Biochemist: A lone tryptophan sits among the hydrophobic and charged side chains of this site on the target, a nuclear transport factor 2 family protein from Rhizobium meliloti. The binder is a nanobody, numbered sequentially rather than by an antibody scheme.

Target sequence: MTRTLDGWRIVHEHNDADIYAATYLPEAVLIFPGIGRIDVDTAVEAIRGENAAGRHWAEVSFSAETAVEVAAGTCLLAYHADARWNDQPTAEAVDCLTVYVKRDGRWRVAAHQQTASA

Starting nanobody: DVQLVESGGGLVQPGGSLRLSCAASGFTFSSYVMGWFRQAPGKEREFIGAIGGKGGNTYYAVSEKGRFTISRDNSKNTLYLQMNSLRPEDTAVYYCAAARSLLGFRQPGGESYWGQGTLVTVSS

Co-folded model of the target and the binder:
């Protein structure tokens, strides 16, 4: 659990496209409120654009974490995330579900879904 | 003041084509990700796709079947949507949007600017 959240923090706090690509399975399913489903290649290219524009997450915090290993090498992580862009005064809040699978000795993301928090 | 004004909507027969335009002002157009969305009657707003500022990389919704093409002309501050092989289920209000990143289009919670929309009706 703690290691999977640390990986999420590294990816999102640094907004690093190469770390993102290394953490997510190529076939991973990503779903965002108002956008819908996008694939990993799309997400990585969007992050590269953010990096090139100097945009990154300045603050990221997680709360209300629940982890469930539903099968050997498969873990569901539910959590609340507050994250603020470096160019914004206030944080955005989302509720998240992330599915991790263990591949070649490493935990990788198989699915990530965000729902807007009130 | 940010303004996004869509145009080019109208009535078209099934199988037809339309090109939508979005005129942008009030921000540095080439620095923004531009996107197209649509909202059919009684449905939630649906992402069609987006196009990055400088490199012009396009990002289409997974459900997009390749009938629509997004382009931009940074010298004219204009975003385009070419729609081909139109079907009655493409009937919707089409919206232009701008954000500093693709994730700025998240709703609610994202930071984005939106146009008023242009109606496209596909009917016999």
């Amino acid at each position: 659990m703690t290691r999977t959240l640390d990986g999420w923090r590294i990816v999102h706090e640094h907004n690093d496209a190469d770390i993102y690509a290394a953490t997510y399975l190529p076939e991973a399913v990503l779903i965002f409120p108002g956008i819908g489903r996008i694939d990993v290649d799309t997400a990585v290219e969007a992050i590269r654009g953010e990096n090139a524009a100097g945009r990154h997450w300045a603050e990221v915090s997680f709360s209300a974490e629940t982890a469930v290993e539903v099968a050997a090498g498969t873990c569901l992580l539910a959590y609340h995330a507050d994250a603020r862009w470096n160019d914004q005064p206030t944080a955005e809040a989302v509720d998240c579900l992330t599915v991790y699978v263990k591949r070649d000795g490493r935990w990788r993301v198989a699915a990530h879904q965000q729902t807007a928090s009130a | 003041d940010v303004q996004l004004v869509e145009s080019g909507g109208g009535l078209v027969q099934p199988g037809g084509s339309l090109r939508l335009s979005c005129a942008a002002s009030g921000f540095t157009f080439s620095s923004y990700v531009m996107g197209w969305f649509r909202q059919a009657p009684g449905k939630e707003r649906e992402f069609i796709g987006a196009i990055g500022g400088k490199g012009g990389n396009t990002y289409y919704a997974v459900s997009e079947k390749g009938r629509f093409t997004i382009s931009r002309d940074n010298s004219k501050n204009t975003l385009y949507l070419q729609m081909n092989s139109l079907r009655p289920e493409d009937t919707a209000v089409y919206y232009c949007a701008a954000a500093r990143s693709l994730l700025g289009f998240r709703q609610p919670g994202g930071e984005s600017y939106w146009g008023q929309g242009t109606l496209v009706t596909v009917s016999s």

How do they meet?

Structural biologist: Mostly through the nanobody's CDR3 loop, with help from CDR2 and the framework. All the structures and binding effects here are computed, not measured. Each variant is compared with the parent sequence, meaning the best design so far.

Biochemist: Is predicted binding enhanced by changing the nanobody's leucine 103 to tyrosine and glutamate 111 to tyrosine?

Structural biologist: No, greatly diminished. In the parent's CDR3, Leu103 rests against target Phe32 and Glu111 forms a salt bridge with target Arg55. The variant has no reliable placement, so I cannot apportion the blame.

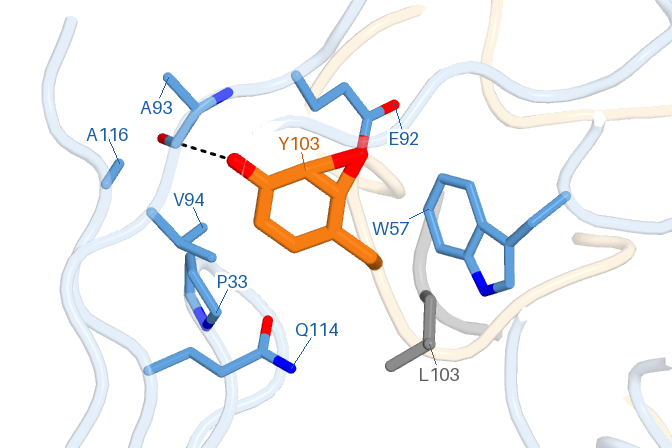
Binder leucine 103 to tyrosine, with the old side chain gray, the new one orange, and target residues including Pro33, Val94 and Gln114 blue. These views use one predicted model apiece and draw its polar contacts as dashes; some don't hold up in repeat predictions, and the text doesn't count them.

Biochemist: Would one anticipate weaker predicted binding from leucine 102 to aspartate with glycine 109 to arginine?

Structural biologist: Yes, much weaker binding is predicted. Binder Leu102 touches Ala46 on a target helix, while Gly109 has no steady partner. Putting a charge on that nonpolar contact may be costly, but the substitutions come together and the variant's position is uncertain.

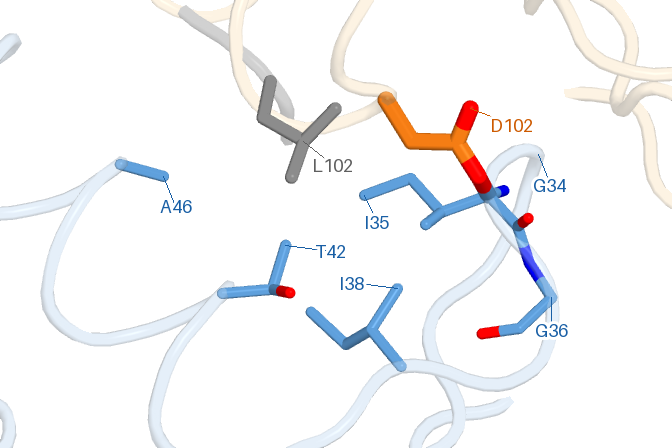
Binder leucine 102 to aspartate, with target Ile35, Ile38 and Ala46.

Biochemist: Is glycine 104 to aspartate, with proline 108 to glycine, expected to enhance or reduce affinity?

Structural biologist: It is expected to enhance it, and both substitutions enter the parent sequence. Where Gly104 has no steady contact, Asp104 makes a salt bridge to target Arg55 and a hydrogen bond to that tryptophan, Trp85, despite the like charge of target Glu92 nearby. Gly108 largely gives up the proline's contact with target Ala116.

Elsewhere, binder Gln107 packs against target Pro33, the backbone of binder Gly110 hydrogen-bonds to Glu92, and binder Glu111 loses Arg55. The new charge pair plausibly helps, though this variant isolates neither substitution.

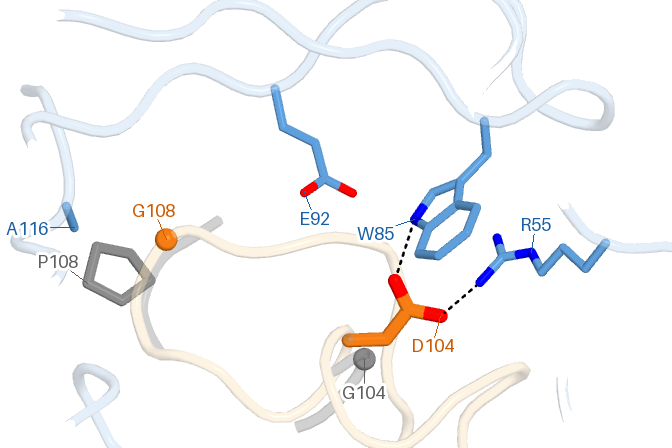
Binder glycine 104 to aspartate and proline 108 to glycine, with target Arg55, Trp85, Glu92 and Ala116.

Biochemist: Does tyrosine 59 to phenylalanine, with arginine 106 to tryptophan, enhance modelled binding?

Structural biologist: No, it is sharply diminished, and no convincing complex emerges. Tyr59 in CDR2 lies against target Thr42 and Glu45. Arg106 in CDR3 runs along target Phe32, Pro33 and Ile35, pairs with Glu92 and hydrogen-bonds to Gln114. Tryptophan cannot supply that charge, though losing the tyrosine hydroxyl may also matter.

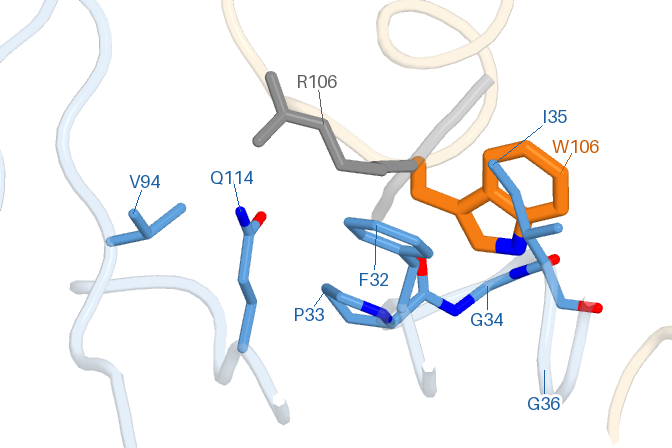
Binder arginine 106 to tryptophan, laid onto the parent's pose, with target Phe32, Pro33, Ile35 and Gln114.

Biochemist: Would the serine 101 to tyrosine variant be expected to bind less well?

Structural biologist: No, it is predicted to bind better, and it becomes the parent sequence. Ser101 in CDR3 touches target Glu50 and Trp85 and hydrogen-bonds to Arg55. The tyrosine lies against Glu50, Ala53 and Arg55, while binder Gln107 gains contact with target Ala116. The ring's broad surface seems to outweigh what binder Arg100 loses, including a salt bridge to target Asp87. Arg100 also parts from Arg55, which may ease repulsion.

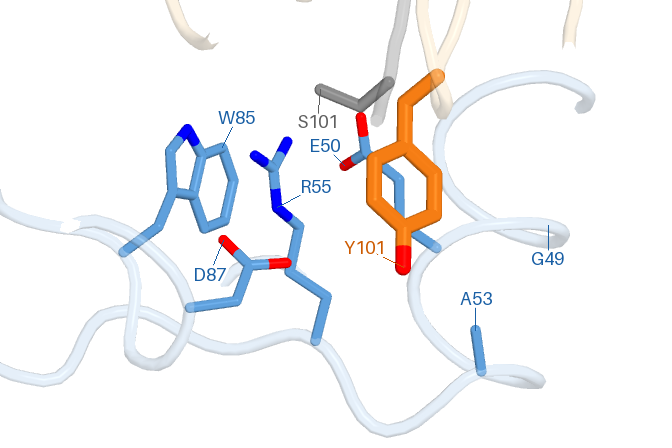
Binder serine 101 to tyrosine, with target Glu50, Ala53, Arg55 and Trp85.

Biochemist: Is glutamate 111 to tyrosine, on its own, expected to be affinity-enhancing or affinity-reducing?

Structural biologist: It is expected to be strongly reducing, with no dependable binding position. In this parent, Glu111 only grazes target Gln88, so its contacts do not explain the loss.

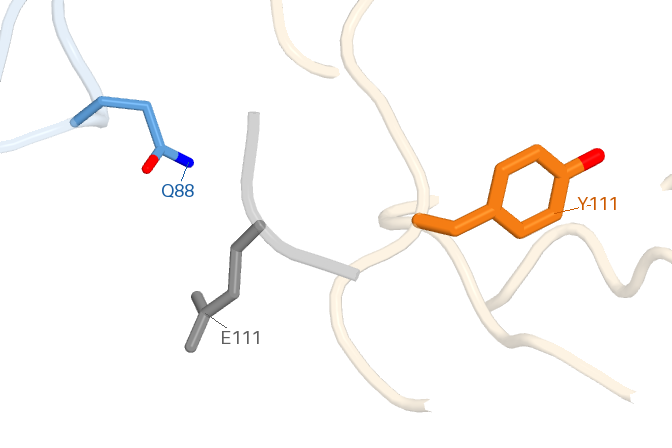
Binder glutamate 111 to tyrosine, laid onto the parent's pose, with target Gln88.

Biochemist: Is computed binding enhanced by arginine 100 to leucine with arginine 106 to tyrosine?

Structural biologist: No, greatly diminished, and the nanobody cannot be placed with confidence. In the parent, Arg100 merely brushes target Ala53, whereas Arg106 still bonds to target Glu92 and Gln114. Both variants with an aromatic at 106 fare badly, which suggests the arginine matters, but each carries another substitution.

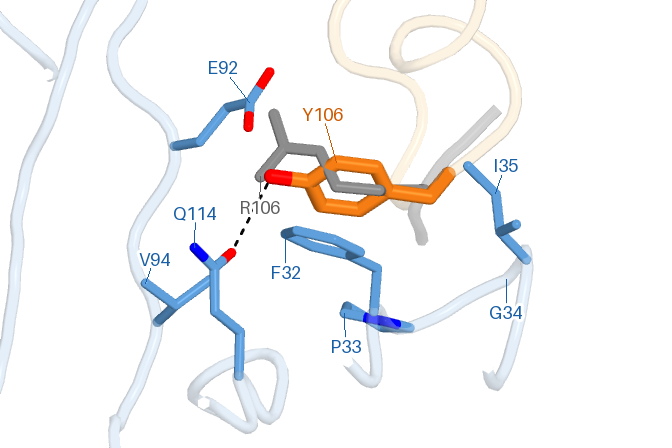
Binder arginine 106 to tyrosine, with target Phe32, Glu92 and Gln114.

Biochemist: Would one anticipate weaker modelled binding with leucine 103 to lysine?

Structural biologist: Yes, far weaker binding is expected. The lysine trades leucine's contact with target Phe32 for packing against Ile47, Glu50 and Trp85, a salt bridge to Glu50 and a hydrogen bond to Asn15. Framework Lys65 also pairs with target Asp39. Those gains may not repay the cost of stripping water from a charged group in a largely hydrophobic spot.

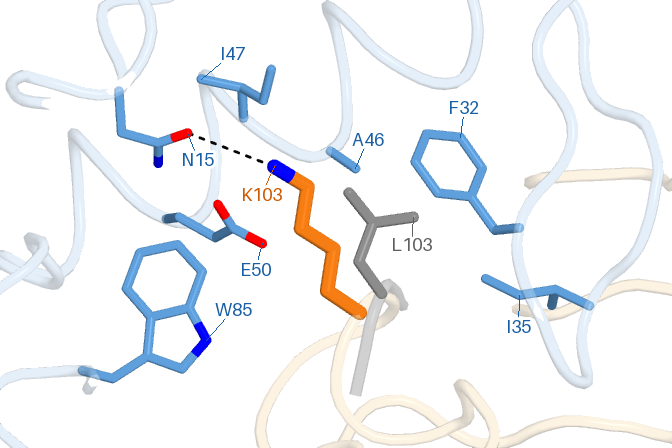
Binder leucine 103 to lysine, with target Asn15, Phe32, Ile47, Glu50 and Trp85.

Biochemist: Are leucine 102 to phenylalanine and leucine 103 to phenylalanine together expected to raise or lower affinity?

Structural biologist: They are expected to raise it, and both join the parent sequence. Phe102 keeps target Ala46 and adds Ile35 and Ile38. Phe103 keeps target Phe32 and adds Ile38, Ala43, Ala46 and Ile47. The larger rings probably fill the nonpolar space between the target's helix and strands more fully, though their separate contributions are unknown.

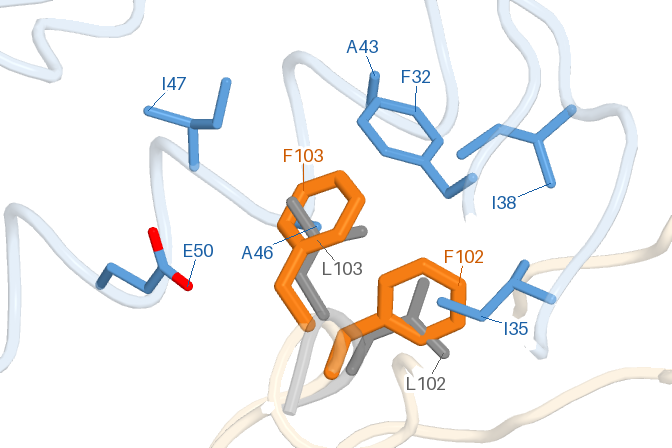
Binder leucines 102 and 103 to phenylalanine, with target Phe32, Ile35, Ile38, Ala43, Ala46 and Ile47.

Biochemist: Does phenylalanine 105 to serine enhance predicted binding?

Structural biologist: No, it is severely diminished, leaving no trustworthy pose. Phe105 in CDR3 leans on target Ile35, and a small polar serine presumably cannot replace that hydrophobic cover.

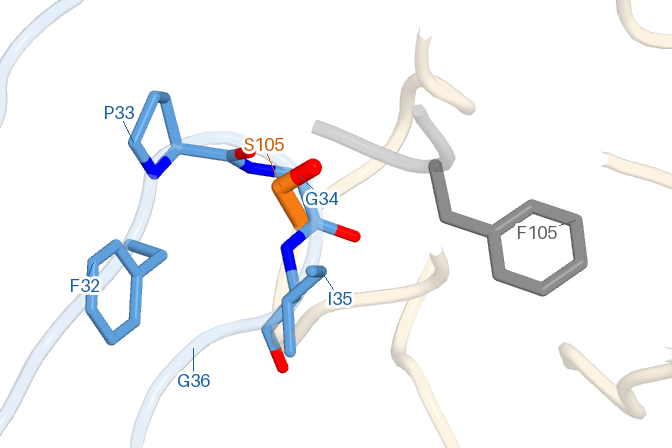
Binder phenylalanine 105 to serine, laid onto the parent's pose, with target Phe32 through Gly36.

Biochemist: Would one anticipate poorer computed binding from tyrosine 101 to asparagine with phenylalanine 102 to arginine?

Structural biologist: Yes, much poorer binding is predicted, and the variant's placement is unclear. It removes the ring facing target Glu50, Ala53 and Arg55, and puts a charge where Phe102 meets target Ile35, Ile38 and Ala46. Either could hurt.

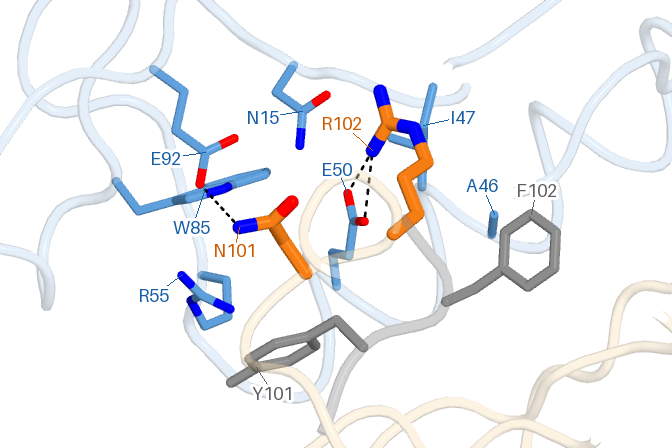
Binder tyrosine 101 to asparagine and phenylalanine 102 to arginine, with target Ala46, Glu50, Arg55 and Trp85.

Biochemist: Is tyrosine 101 to threonine expected to enhance or reduce affinity?

Structural biologist: It is expected to reduce it. Threonine still touches target Glu50 and hydrogen-bonds to Arg55, but no longer reaches Ala53. A hydrogen bond seems a poor exchange for the ring's packing.

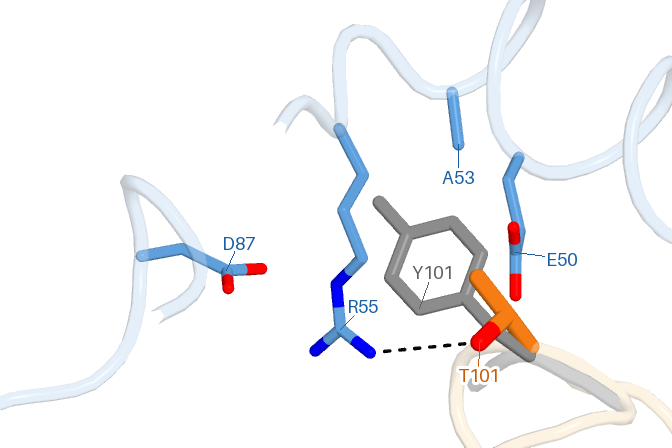
Binder tyrosine 101 to threonine, with target Glu50, Ala53 and Arg55.

Biochemist: Is modelled binding enhanced by returning tyrosine 101 to serine?

Structural biologist: No, diminished. Serine hydrogen-bonds to target Glu50 and stays in contact with Arg55, but it too misses Ala53. That fits a preference for a larger side chain here.

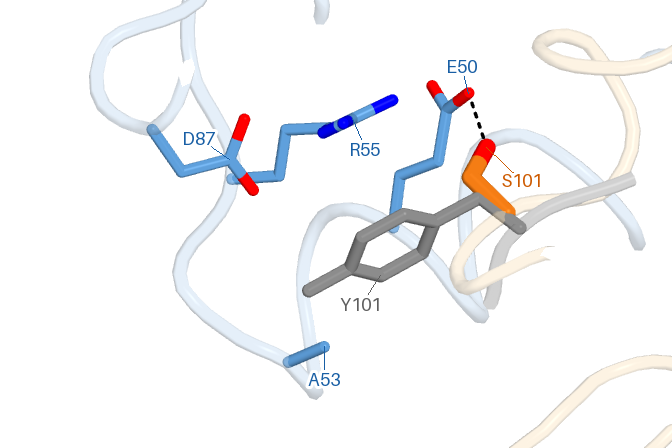
Binder tyrosine 101 to serine, with target Glu50, Ala53 and Arg55.

Biochemist: Would weaker binding be expected from tyrosine 101 to serine combined with aspartate 104 to serine?

Structural biologist: Yes, far weaker binding is predicted. Both serines hydrogen-bond to target Arg55, but the ring's packing and the aspartate's salt bridge are gone. The drop exceeds that for Ser101 alone, suggesting that a neutral hydrogen bond cannot replace the charge at 104.

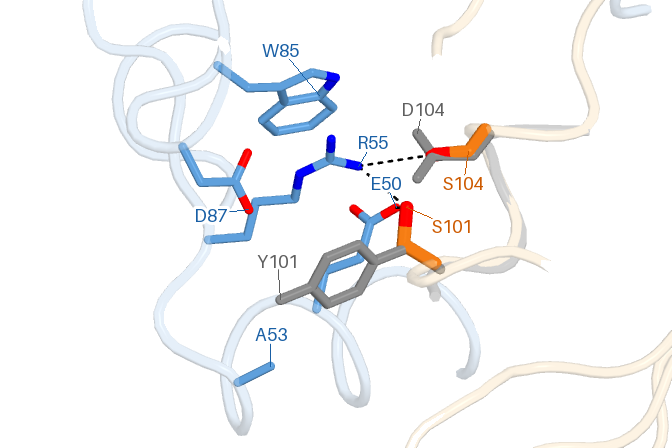
Binder tyrosine 101 to serine and aspartate 104 to serine, with target Glu50, Arg55 and Trp85.

Biochemist: Is aspartate 104 to tyrosine expected to be affinity-enhancing or affinity-reducing?

Structural biologist: It is expected to be strongly reducing. The tyrosine lies against target Arg55 and Gln88 and hydrogen-bonds to Asp87 and Gln88. However, the salt bridge disappears, and binder Tyr101 loses target Ala53. Again, charge pairing appears to count for more than neutral contacts at this position.

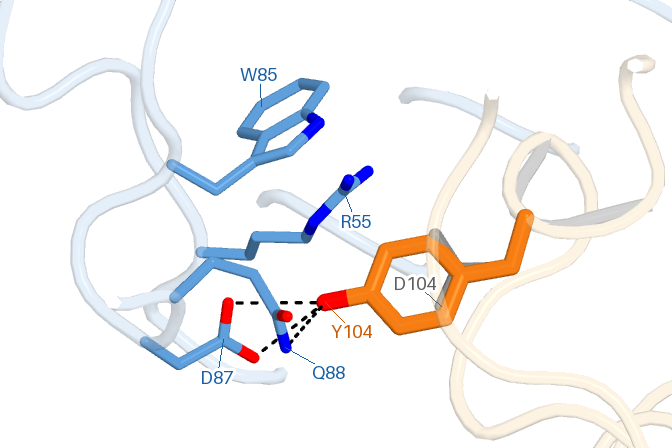
Binder aspartate 104 to tyrosine, with target Arg55, Asp87 and Gln88.

Biochemist: Which design ranks best overall?

Structural biologist: The one carrying Tyr101, Phe102, Phe103, Asp104 and Gly108. It is predicted to bind far better than the starting nanobody, with a confidently modelled interface.

Its sequence is: DVQLVESGGGLVQPGGSLRLSCAASGFTFSSYVMGWFRQAPGKEREFIGAIGGKGGNTYYAVSEKGRFTISRDNSKNTLYLQMNSLRPEDTAVYYCAAARYFFDFRQGGGESYWGQGTLVTVSS

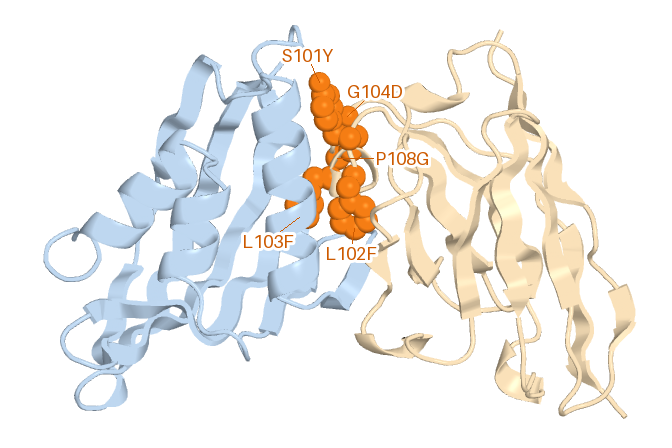
The whole final complex, with the target pale blue, the binder pale orange and side chains that differ from the start as orange spheres.

Biochemist: What does this target want from a binder?

Structural biologist: The predictions favor a CDR3 with a hydrophobic center and matched charges beside it. Phenylalanines at 102, 103 and 105 cover the target patch around Phe32, Ile35, Ile38 and Ala46. Target Arg55 is best met by tyrosine at 101 and aspartate at 104. Arginine at 106 seems worth keeping for target Glu92 and Gln114, next to binder Gln107 and its backbone hydrogen bond to target Pro33. The nanobody's Phe47, Tyr59, Val62 and Lys65 add contacts from outside the loop.

The predictions disfavor charge at 103 and probably 102, small polar residues at 101 or 105, and loss of the negative charge at 104. They also disfavor tyrosine in place of Glu111, even though that glutamate hardly meets the target.